The starting design is an 81-residue minibinder that the modelling cannot place on its target with any confidence. That target is a DUF3152 domain-containing protein from Streptomyces, possibly just one domain of it.

Target: MGHGGVRTFERVSSGHADFVITLASPGTTAAWCAKSGLDTTEDNVSCDSASTERVMINAYRWAQGAKTFGDDKMHSYRQMLINHEVGHRLGHNHEICSKQGALAPVMMQQTKFLSTDGATCRANAWPFPKG

Starting design: LHKLKYFLLIFNSLDEPGVIVPPFLKPYKSKKEAYEALKKDPYIREDMREFKRYYGDVEVDIEEMESKEDEISAKVKLRKR

The predicted pose of the binder on its target:
């Protein structure tokens, strides 16, 4: 993300916006995500609600964090949530852990597990961590 | 039905302009508190160091937001390359 494909974002306080990042209750998140055919209710996950031009961040996950990041890395987990869903908005699909001990790609699903096919990655919130 | 104003820190890369790091752990109730966090909060400071290591020089914006009862939103505009 940002490497050759998507270059520049601008946050705006008023006027035209191309999409909105919204932190919302589980119910509101589910309502917005369902408009794009996504079911977030089973695990209170976040989504890119593409047809509504919203990146929805589920407040349940925002508040709870994830064991894969640990209790002292709540800020990193919250950053991963935002970057991951913005990545979907930018057209990126889920990725896997490709090498034992590597930093997880930000598009890897990191909330429940950090392992894919026998390799275990380290939790990571940043797109393009060089390497 | 209350409307609450919050201030969020946004990291932007000056060297790789397609990289924007969205808001951090919690909203601040004033710009002063946001600036103090940028200077003193060890988690914010660590995130800035990691950002600089991976993406070069950083520009930090402080954005005022208005929330609905159960929503906090930030509007984003895509810029051309």
């Amino acid at each position: 993300m940002g490497h050759g494909g998507v270059r520049t974002f601008e946050r705006v306080s008023s006027g035209h916006a191309d999409f909105v990042i919204t932190l919302a209750s589980p119910g509101t998140t589910a309502a917005w995500c369902a408009k794009s055919g996504l079911d977030t209710t089973e695990d209170n996950v976040s989504c890119d609600s593409a047809s509504t031009e919203r990146v929805m961040i589920n407040a349940y996950r925002w508040a709870q964090g994830a064991k894969t990041f640990g209790d002292d890395k709540m800020h990193s987990y919250r950053q991963m949530l935002i970057n991951h869903e913005v990545g979907h908005r930018l057209g990126h699909n889920h990725e896997i852990c490709s090498k034992q001990g590597a930093l997880a790609p930000v598009m890897m699903q990191q909330t429940k597990f950090l392992s894919t096919d026998g390799a275990t990655c380290r939790a990571n919130a940043w797109p393009f961590p060089k390497g | 039905l209350h409307k609450l104003k919050y201030f969020l820190l946004i990291f932007n890369s000056l060297d790789e302009p397609g990289v924007i790091v969205p808001p951090f752990l919690k909203p601040y109730k004033s710009k002063k508190e946001a600036y103090e966090a940028l200077k003193k909060d060890p988690y914010i400071r660590e995130d800035m160091r990691e950002f600089k290591r991976y993406y070069g020089d950083v520009e930090v914006d402080i954005e005022e937001m208005e929330s609905k009862e159960d929503e906090i939103s930030a509007k984003v505009k895509l810029r051309k390359r």

Every structure and binding effect described here is a computational prediction, with nothing measured. Each round edits the binder and compares the result with the working design, the best one so far.

## Round 1

Hypothetically, would phenylalanine in place of Val21, valine in place of Pro22, arginine in place of Tyr54 and valine in place of Ala74 make predicted binding worse or better?

Prediction: Worse. The edits fall in two strands and the second helix. Neither version has a reliable placement, so contacts cannot explain the decline.

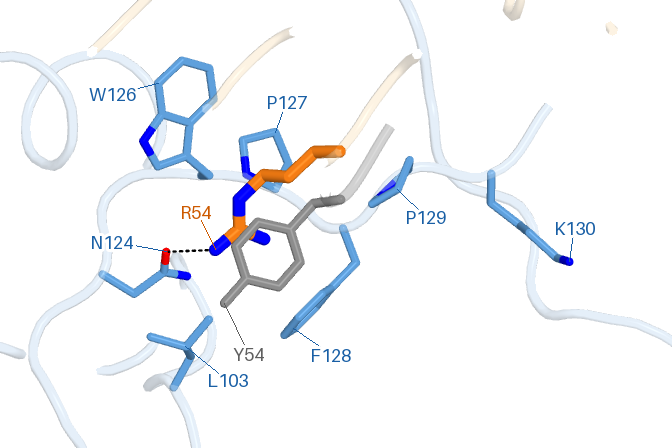
Arginine in place of Tyr54, with the old side chain gray, the new one orange and target residues, including Trp126 and Lys130, blue. The close-ups each come from a single predicted structure, whose polar contacts are dashed; only those that persist from model to model count as bonds in the text.

## Round 2

Do alanine in place of Leu25 and isoleucine in place of Arg81 make a better binder in the model?

Prediction: No, a worse one. One loop loses hydrophobic bulk and the chain's end loses a charged side chain, but with no dependable pose the cause is unclear.

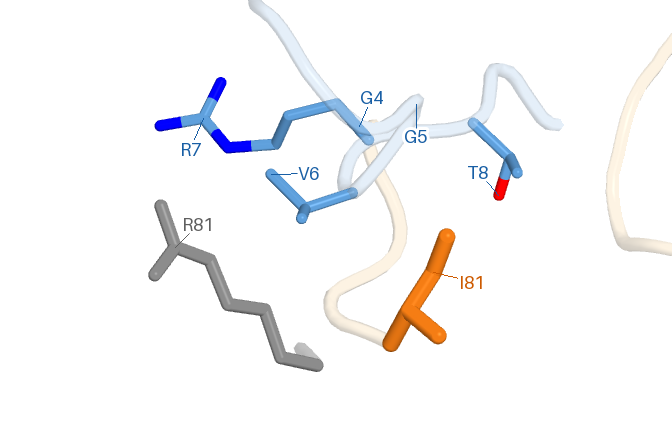
Isoleucine in place of Arg81, with target residues Gly4 to Thr8.

## Round 3

With glutamate in place of Pro17, leucine in place of Tyr55, aspartate in place of Glu63 and tryptophan in place of Met65, is the variant expected to bind worse than the working design?

Prediction: Yes, it is worse. These loop, helix and strand edits leave the binder's position unresolved, and none can be singled out.

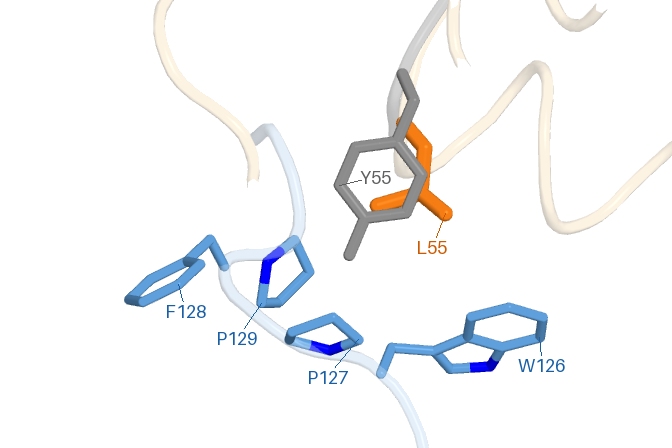
Leucine in place of Tyr55, with target residues Trp126 to Pro129.

## Round 4

Tell me whether valine in place of Leu8, arginine in place of Glu63, lysine in place of Met65 and methionine in place of Ala74 leave computed binding better or worse.

Prediction: Worse. The binder becomes more positively charged and two strand side chains change size, yet no credible interface emerges to show what matters.

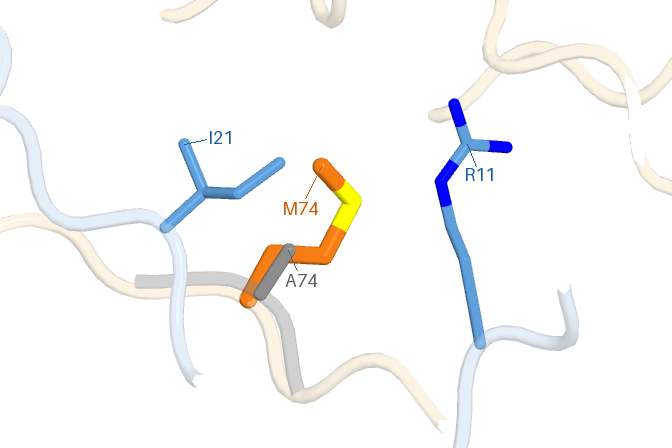
Methionine in place of Ala74, with the target's Arg11 and Ile21.

## Round 5

Identify the impact of asparagine in place of Leu78 on predicted binding strength.

Prediction: It is essentially unaffected. This loop position near the chain's end turns polar, and the binder's placement remains uncertain.

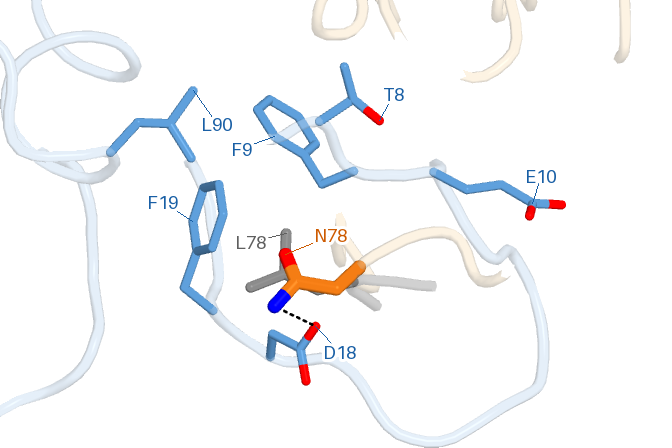
Asparagine in place of Leu78, with target residues including Phe19 and Leu90.

## Round 6

Does phenylalanine in place of Leu78 weaken or strengthen the modelled association?

Prediction: It does neither. An aromatic ring makes no more difference than the amide, which says little while the binder lacks a settled pose. The starting design remains the working design.

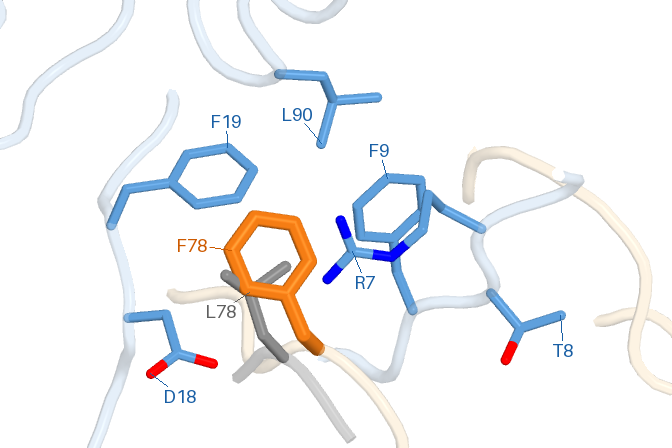
Phenylalanine in place of Leu78, with target residues including Phe9, Phe19 and Leu90.

## Round 7

Would asparagine in place of Pro23 and leucine in place of Glu50 make predicted binding worse or better?

Prediction: Better, and a credible pose appears. Leu50, in the second helix, rests against the target's Trp126, while Asn23, in the second strand, grazes the target's His75. Leucine plausibly suits an indole ring better than charged glutamate, and removing proline may help the strand form. Their shares cannot be separated, and both edits are carried forward.

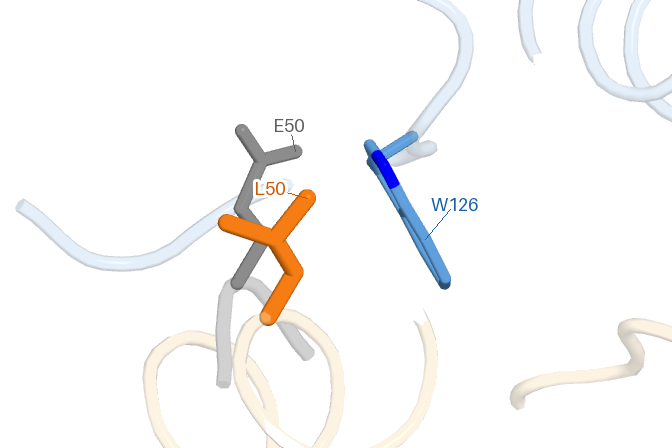
Leucine in place of Glu50, with the target's Trp126.

## Round 8

Do tyrosine in place of Leu25 and proline in place of Glu63 make a better binder in the model?

Prediction: No, a worse one, with no reliable pose. In the working design, the loop residue Leu25 lies against the target's Trp62 and Ile82, and Glu63 brushes its Val12 and Ser13. Tyrosine may fit that hydrophobic patch poorly, or proline may disrupt the third strand.

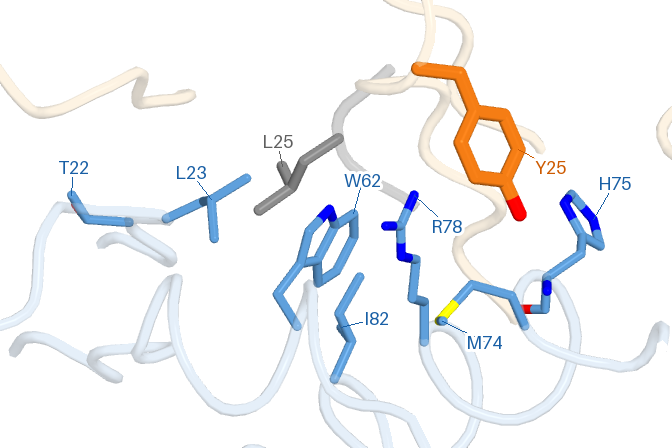
Tyrosine in place of Leu25, overlaid on the earlier pose, with target residues including Trp62 and Ile82.

## Round 9

With tyrosine in place of Leu50 and isoleucine in place of Asp70, is the variant expected to bind worse than the working design?

Prediction: Yes, far worse, and its placement becomes uncertain. The binder's loop residue Asp70 hydrogen-bonds to the target's Ser25 and Thr28, which an isoleucine side chain cannot do. Tyrosine might also crowd the target's Trp126, where leucine fits. Either edit could be responsible.

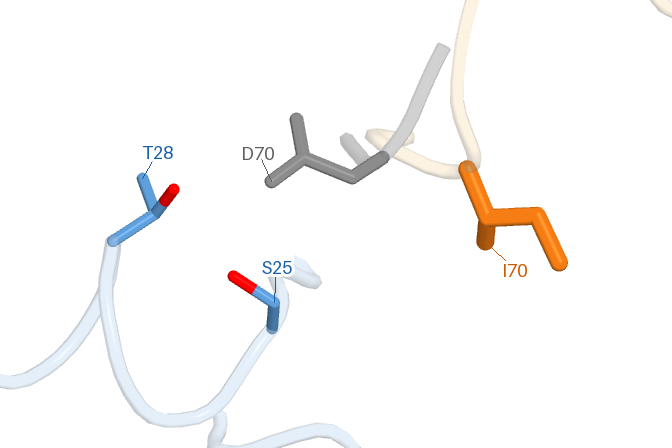
Isoleucine in place of Asp70, with the target's Ser25 and Thr28.

## Round 10

Tell me whether phenylalanine in place of Tyr55 leaves computed binding better or worse.

Prediction: Worse, and the pose is no longer dependable. From the second helix, Tyr55 presses against the target's Trp126 and Pro127. Phenylalanine keeps the ring and drops only the hydroxyl, suggesting that this polar tip matters alongside the packing.

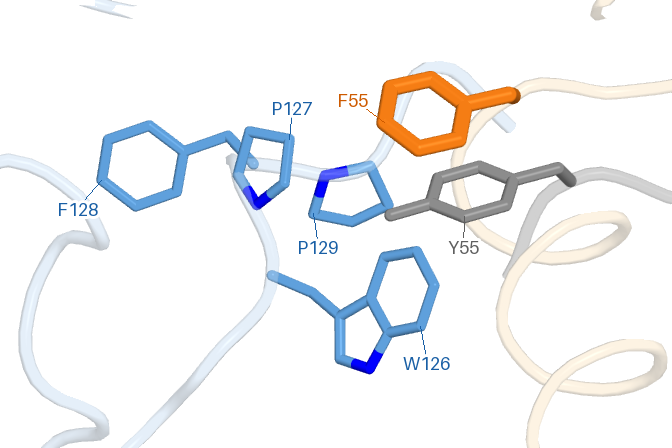
Phenylalanine in place of Tyr55, with target residues Trp126 to Pro129.

## Round 11

Identify the impact of isoleucine in place of Pro22 on predicted binding strength.

Prediction: It increases, and the edit is kept. Proline only skims the target's Ile21 and Ile82, whereas isoleucine packs against Ile82 and makes a backbone hydrogen bond to the target's Gln79. A branched hydrophobic residue probably suits both the binder's strand and this nonpolar surface.

The pose also shifts. The binder's Leu8, Val21 and Phe24 gain contacts with the target's Ile21, Pro127 and Leu23, respectively, while the binder's Leu25, Glu71 and Ser73 each lose an interaction.

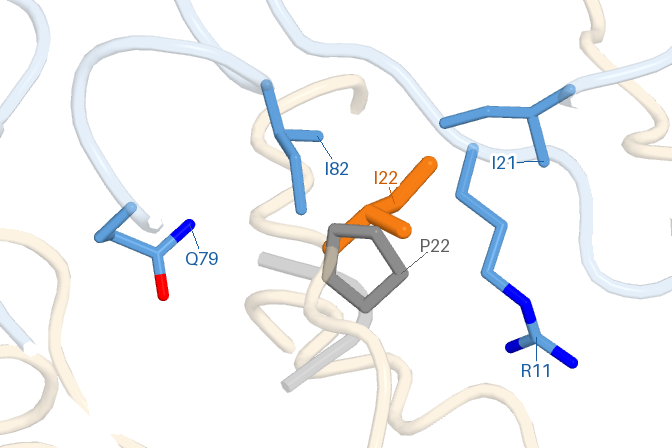
Isoleucine in place of Pro22, with the target's Arg11, Ile21, Gln79 and Ile82.

## Round 12

Do asparagine in place of Pro17, leucine in place of Tyr54, tyrosine in place of Ala74 and isoleucine in place of Val76 weaken or strengthen the modelled association?

Prediction: They weaken it greatly, leaving no trustworthy pose. The binder's Pro17 is peripheral, but its Tyr54 lies against the target's Trp126, Pro129 and Lys130. Ala74 and Val76, in the binder's fifth strand, pair backbone to backbone with the target's Asp18, Phe19 and Ile21. Losing the ring or crowding the paired strands could each explain the drop.

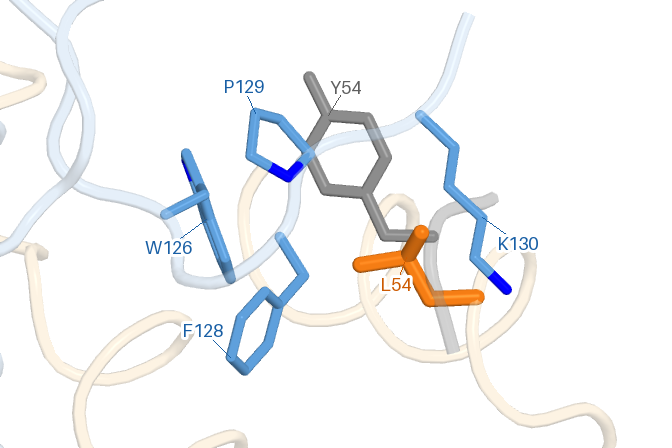
Leucine in place of Tyr54, overlaid on the earlier pose, with target residues including Trp126, Pro129 and Lys130.

## Round 13

Would valine in place of Ile72 make predicted binding worse or better?

Prediction: Neither. Both residues pair through the backbone with the target's Leu23 and pack against it, so the extra carbon seems dispensable. The binder's Lys77 loses contact with the target's His16 at no evident cost. The working design keeps isoleucine.

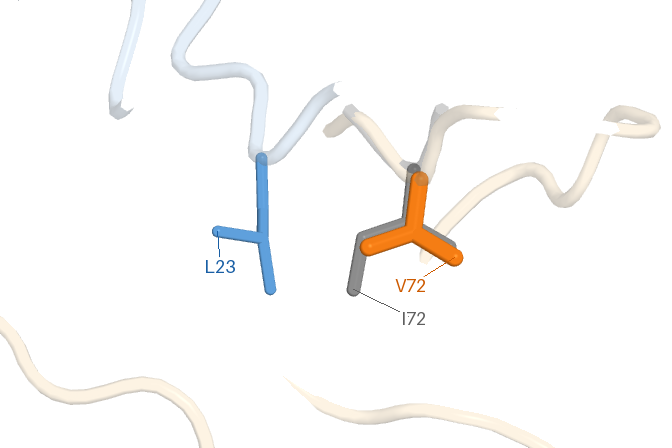
Valine in place of Ile72, with the target's Leu23.

## Round 14

Do leucine in place of Tyr43 and asparagine in place of each of Lys29, Ser67 and Lys80 make a better binder in the model?

Prediction: Yes, they do, and all four are retained. Leu43, in the second helix, meets the target's His75 as tyrosine did. Binder positions 29 and 67 make no lasting contact, and position 80 trades a glancing touch on the target's Glu10 for one on Val12.

Elsewhere, the binder's Asp47 gains a hydrogen bond to the target's Gln79, and its Lys77 leaves the target's His16. The new bond may help, but no single edit can take the credit.

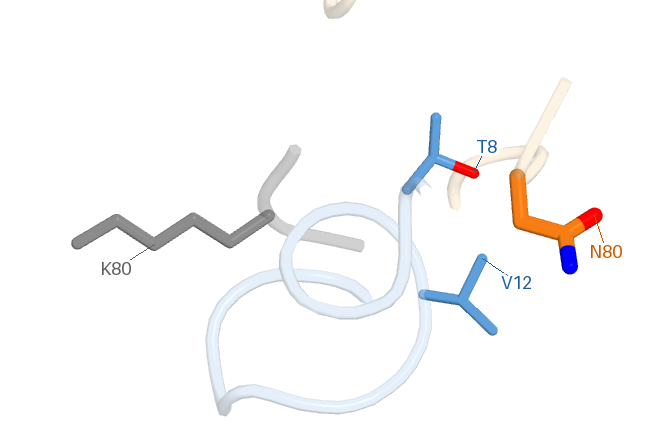
Asparagine in place of Lys80, with the old binder overlaid on the new pose, beside the target's Thr8 and Val12.

## Round 15

With glutamate in place of Pro17 and methionine in place of Tyr55, is the variant expected to bind worse than the working design?

Prediction: Yes, much worse, with no secure placement. Pro17 makes no persistent contact, whereas Tyr55 packs against the target's Trp126 and Pro127 and hydrogen-bonds to the latter's backbone. Methionine, like phenylalanine earlier, lacks the hydroxyl for that bond. This is the likelier cause, though losing proline could also affect the binder's loop.

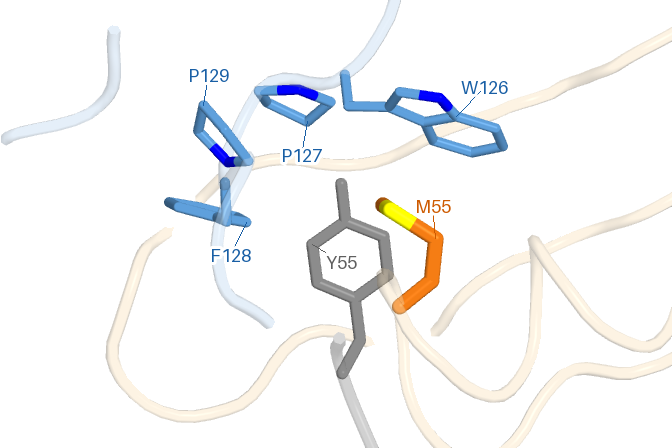
Methionine in place of Tyr55, with target residues Trp126 to Pro129.

## Round 16

Tell me whether glutamate in place of Leu8 and asparagine in place of Asp47 leave computed binding better or worse.

Prediction: Far worse, and the pose becomes unreliable. Leu8, in the first strand, touches the target's Ile21, an unfavorable neighbor for a charge. Asp47, in the second helix, hydrogen-bonds to the target's His75 and Gln79 and lies against its Trp126. A neutral amide may sustain those bonds less well, but the two effects cannot be separated.

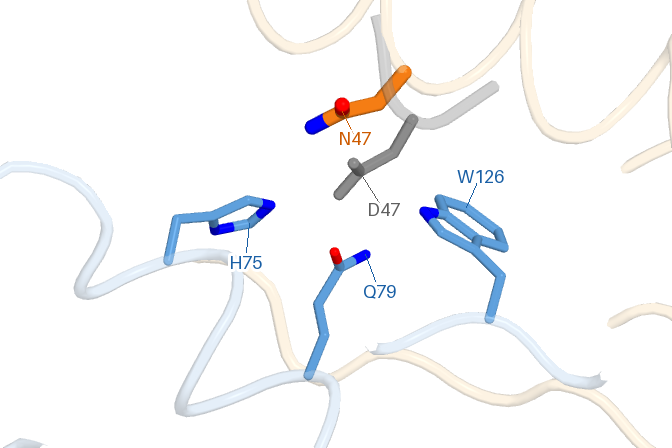
Asparagine in place of Asp47, overlaid on the earlier pose, with the target's His75, Gln79 and Trp126.

## Round 17

Identify the impact of arginine in place of His2 and leucine in place of Phe24 on predicted binding strength.

Prediction: It increases, and both edits join the working design. Binder position 2 has no stable contact either way. In the second strand, Phe24 touches the target's Ile21, Leu23, Ile57, Trp62 and Ile82, while leucine keeps only Trp62.

However, the binder's Ile22, Asn23 and Tyr54 gain packing on the target's Ile21, a hydrogen bond to Gln79 and a backbone hydrogen bond to Lys130, respectively. The binder's Asp47 lets go of the target's Gln79, and its Tyr54 of Pro129. Leucine may let its neighbors settle closer, though arginine could also contribute.

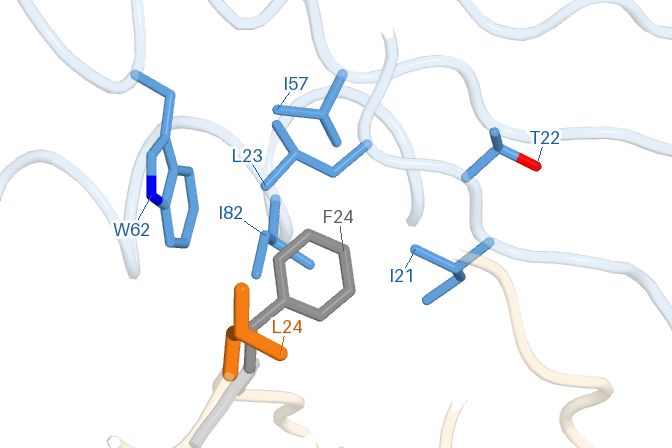
Leucine in place of Phe24, with target residues including Ile21, Leu23, Trp62 and Ile82.

## Round 18

Do isoleucine in place of Leu24 and phenylalanine in place of Lys77 weaken or strengthen the modelled association?

Prediction: They weaken it sharply. Ile24 gives up the target's Trp62 and only grazes its His75 and Ile82. Phe77, in the fifth strand, abandons lysine's contact with the target's oppositely charged Asp18 for Ser13, Ser14, His16 and Ala17.

The pose shifts, and despite some new contacts, the binder's Leu8, Val21 and Tyr54 lose interactions with the target's Ile21, Gln79 and Lys130, respectively. Either edit may pull the binder out of position.

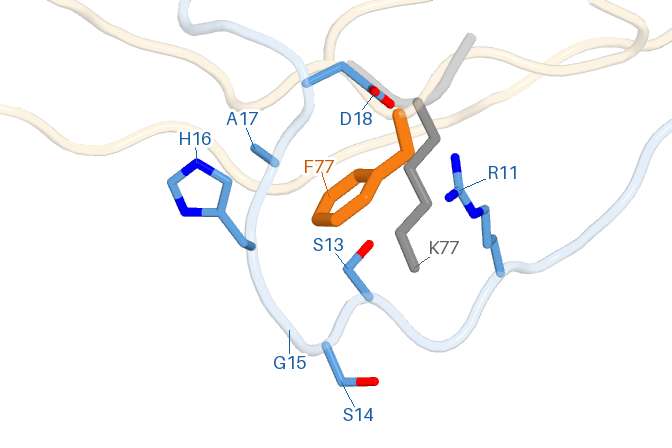
Phenylalanine in place of Lys77, with the old binder overlaid on the new pose, beside target residues including Ser13, His16 and Asp18.

## What the predictions favor

The best design comes from round 17 and includes the edits of rounds 7, 11 and 14. It has a confidently modelled interface and is predicted to bind far better than the starting design.

Final design: LRKLKYFLLIFNSLDEPGVIVINLLKPYNSKKEAYEALKKDPLIREDMRLFKRYYGDVEVDIEEMENKEDEISAKVKLRNR

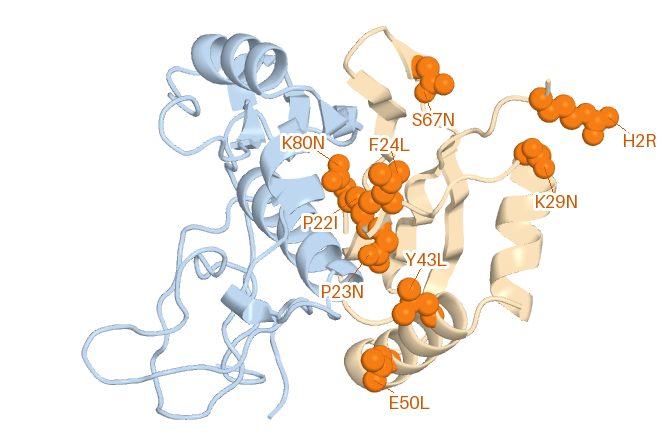
The whole final complex, with the target pale blue, the binder pale orange and side chains that differ from the start as orange spheres.

The predictions favor a binder that grips three regions. Along the target's exposed strand, the binder's Ile72, Ala74 and Val76 pair with Leu23, Ile21 and Phe19, with valine also tolerated at 72. The binder's Leu8 and Leu78 add hydrophobic packing, its Asp70 hydrogen-bonds to the target's Ser25 and Thr28, and its Lys77 lies against the target's Asp18.

Against the target's helices, the preferred binder residues are hydrophobic Ile22 on Ile82, Leu24 on Trp62 and Leu43 on His75, with polar Asn23 bonding to Gln79 and Asp47 to His75. Around the target's Trp126, the binder benefits from nonpolar and aromatic side chains: Val21, Leu50, Phe51, Tyr54 and Tyr55, whose hydroxyl appears to be needed for the backbone of the target's Pro127.

The best-isolated lessons are to avoid proline at binder position 22 and to keep the hydroxyl at 55. Combined edits also caution against charge at 8, extra bulk at 74 and 76, and replacing Asp47, Tyr54 or Asp70. A side chain that touches more of the target does not necessarily improve predicted binding.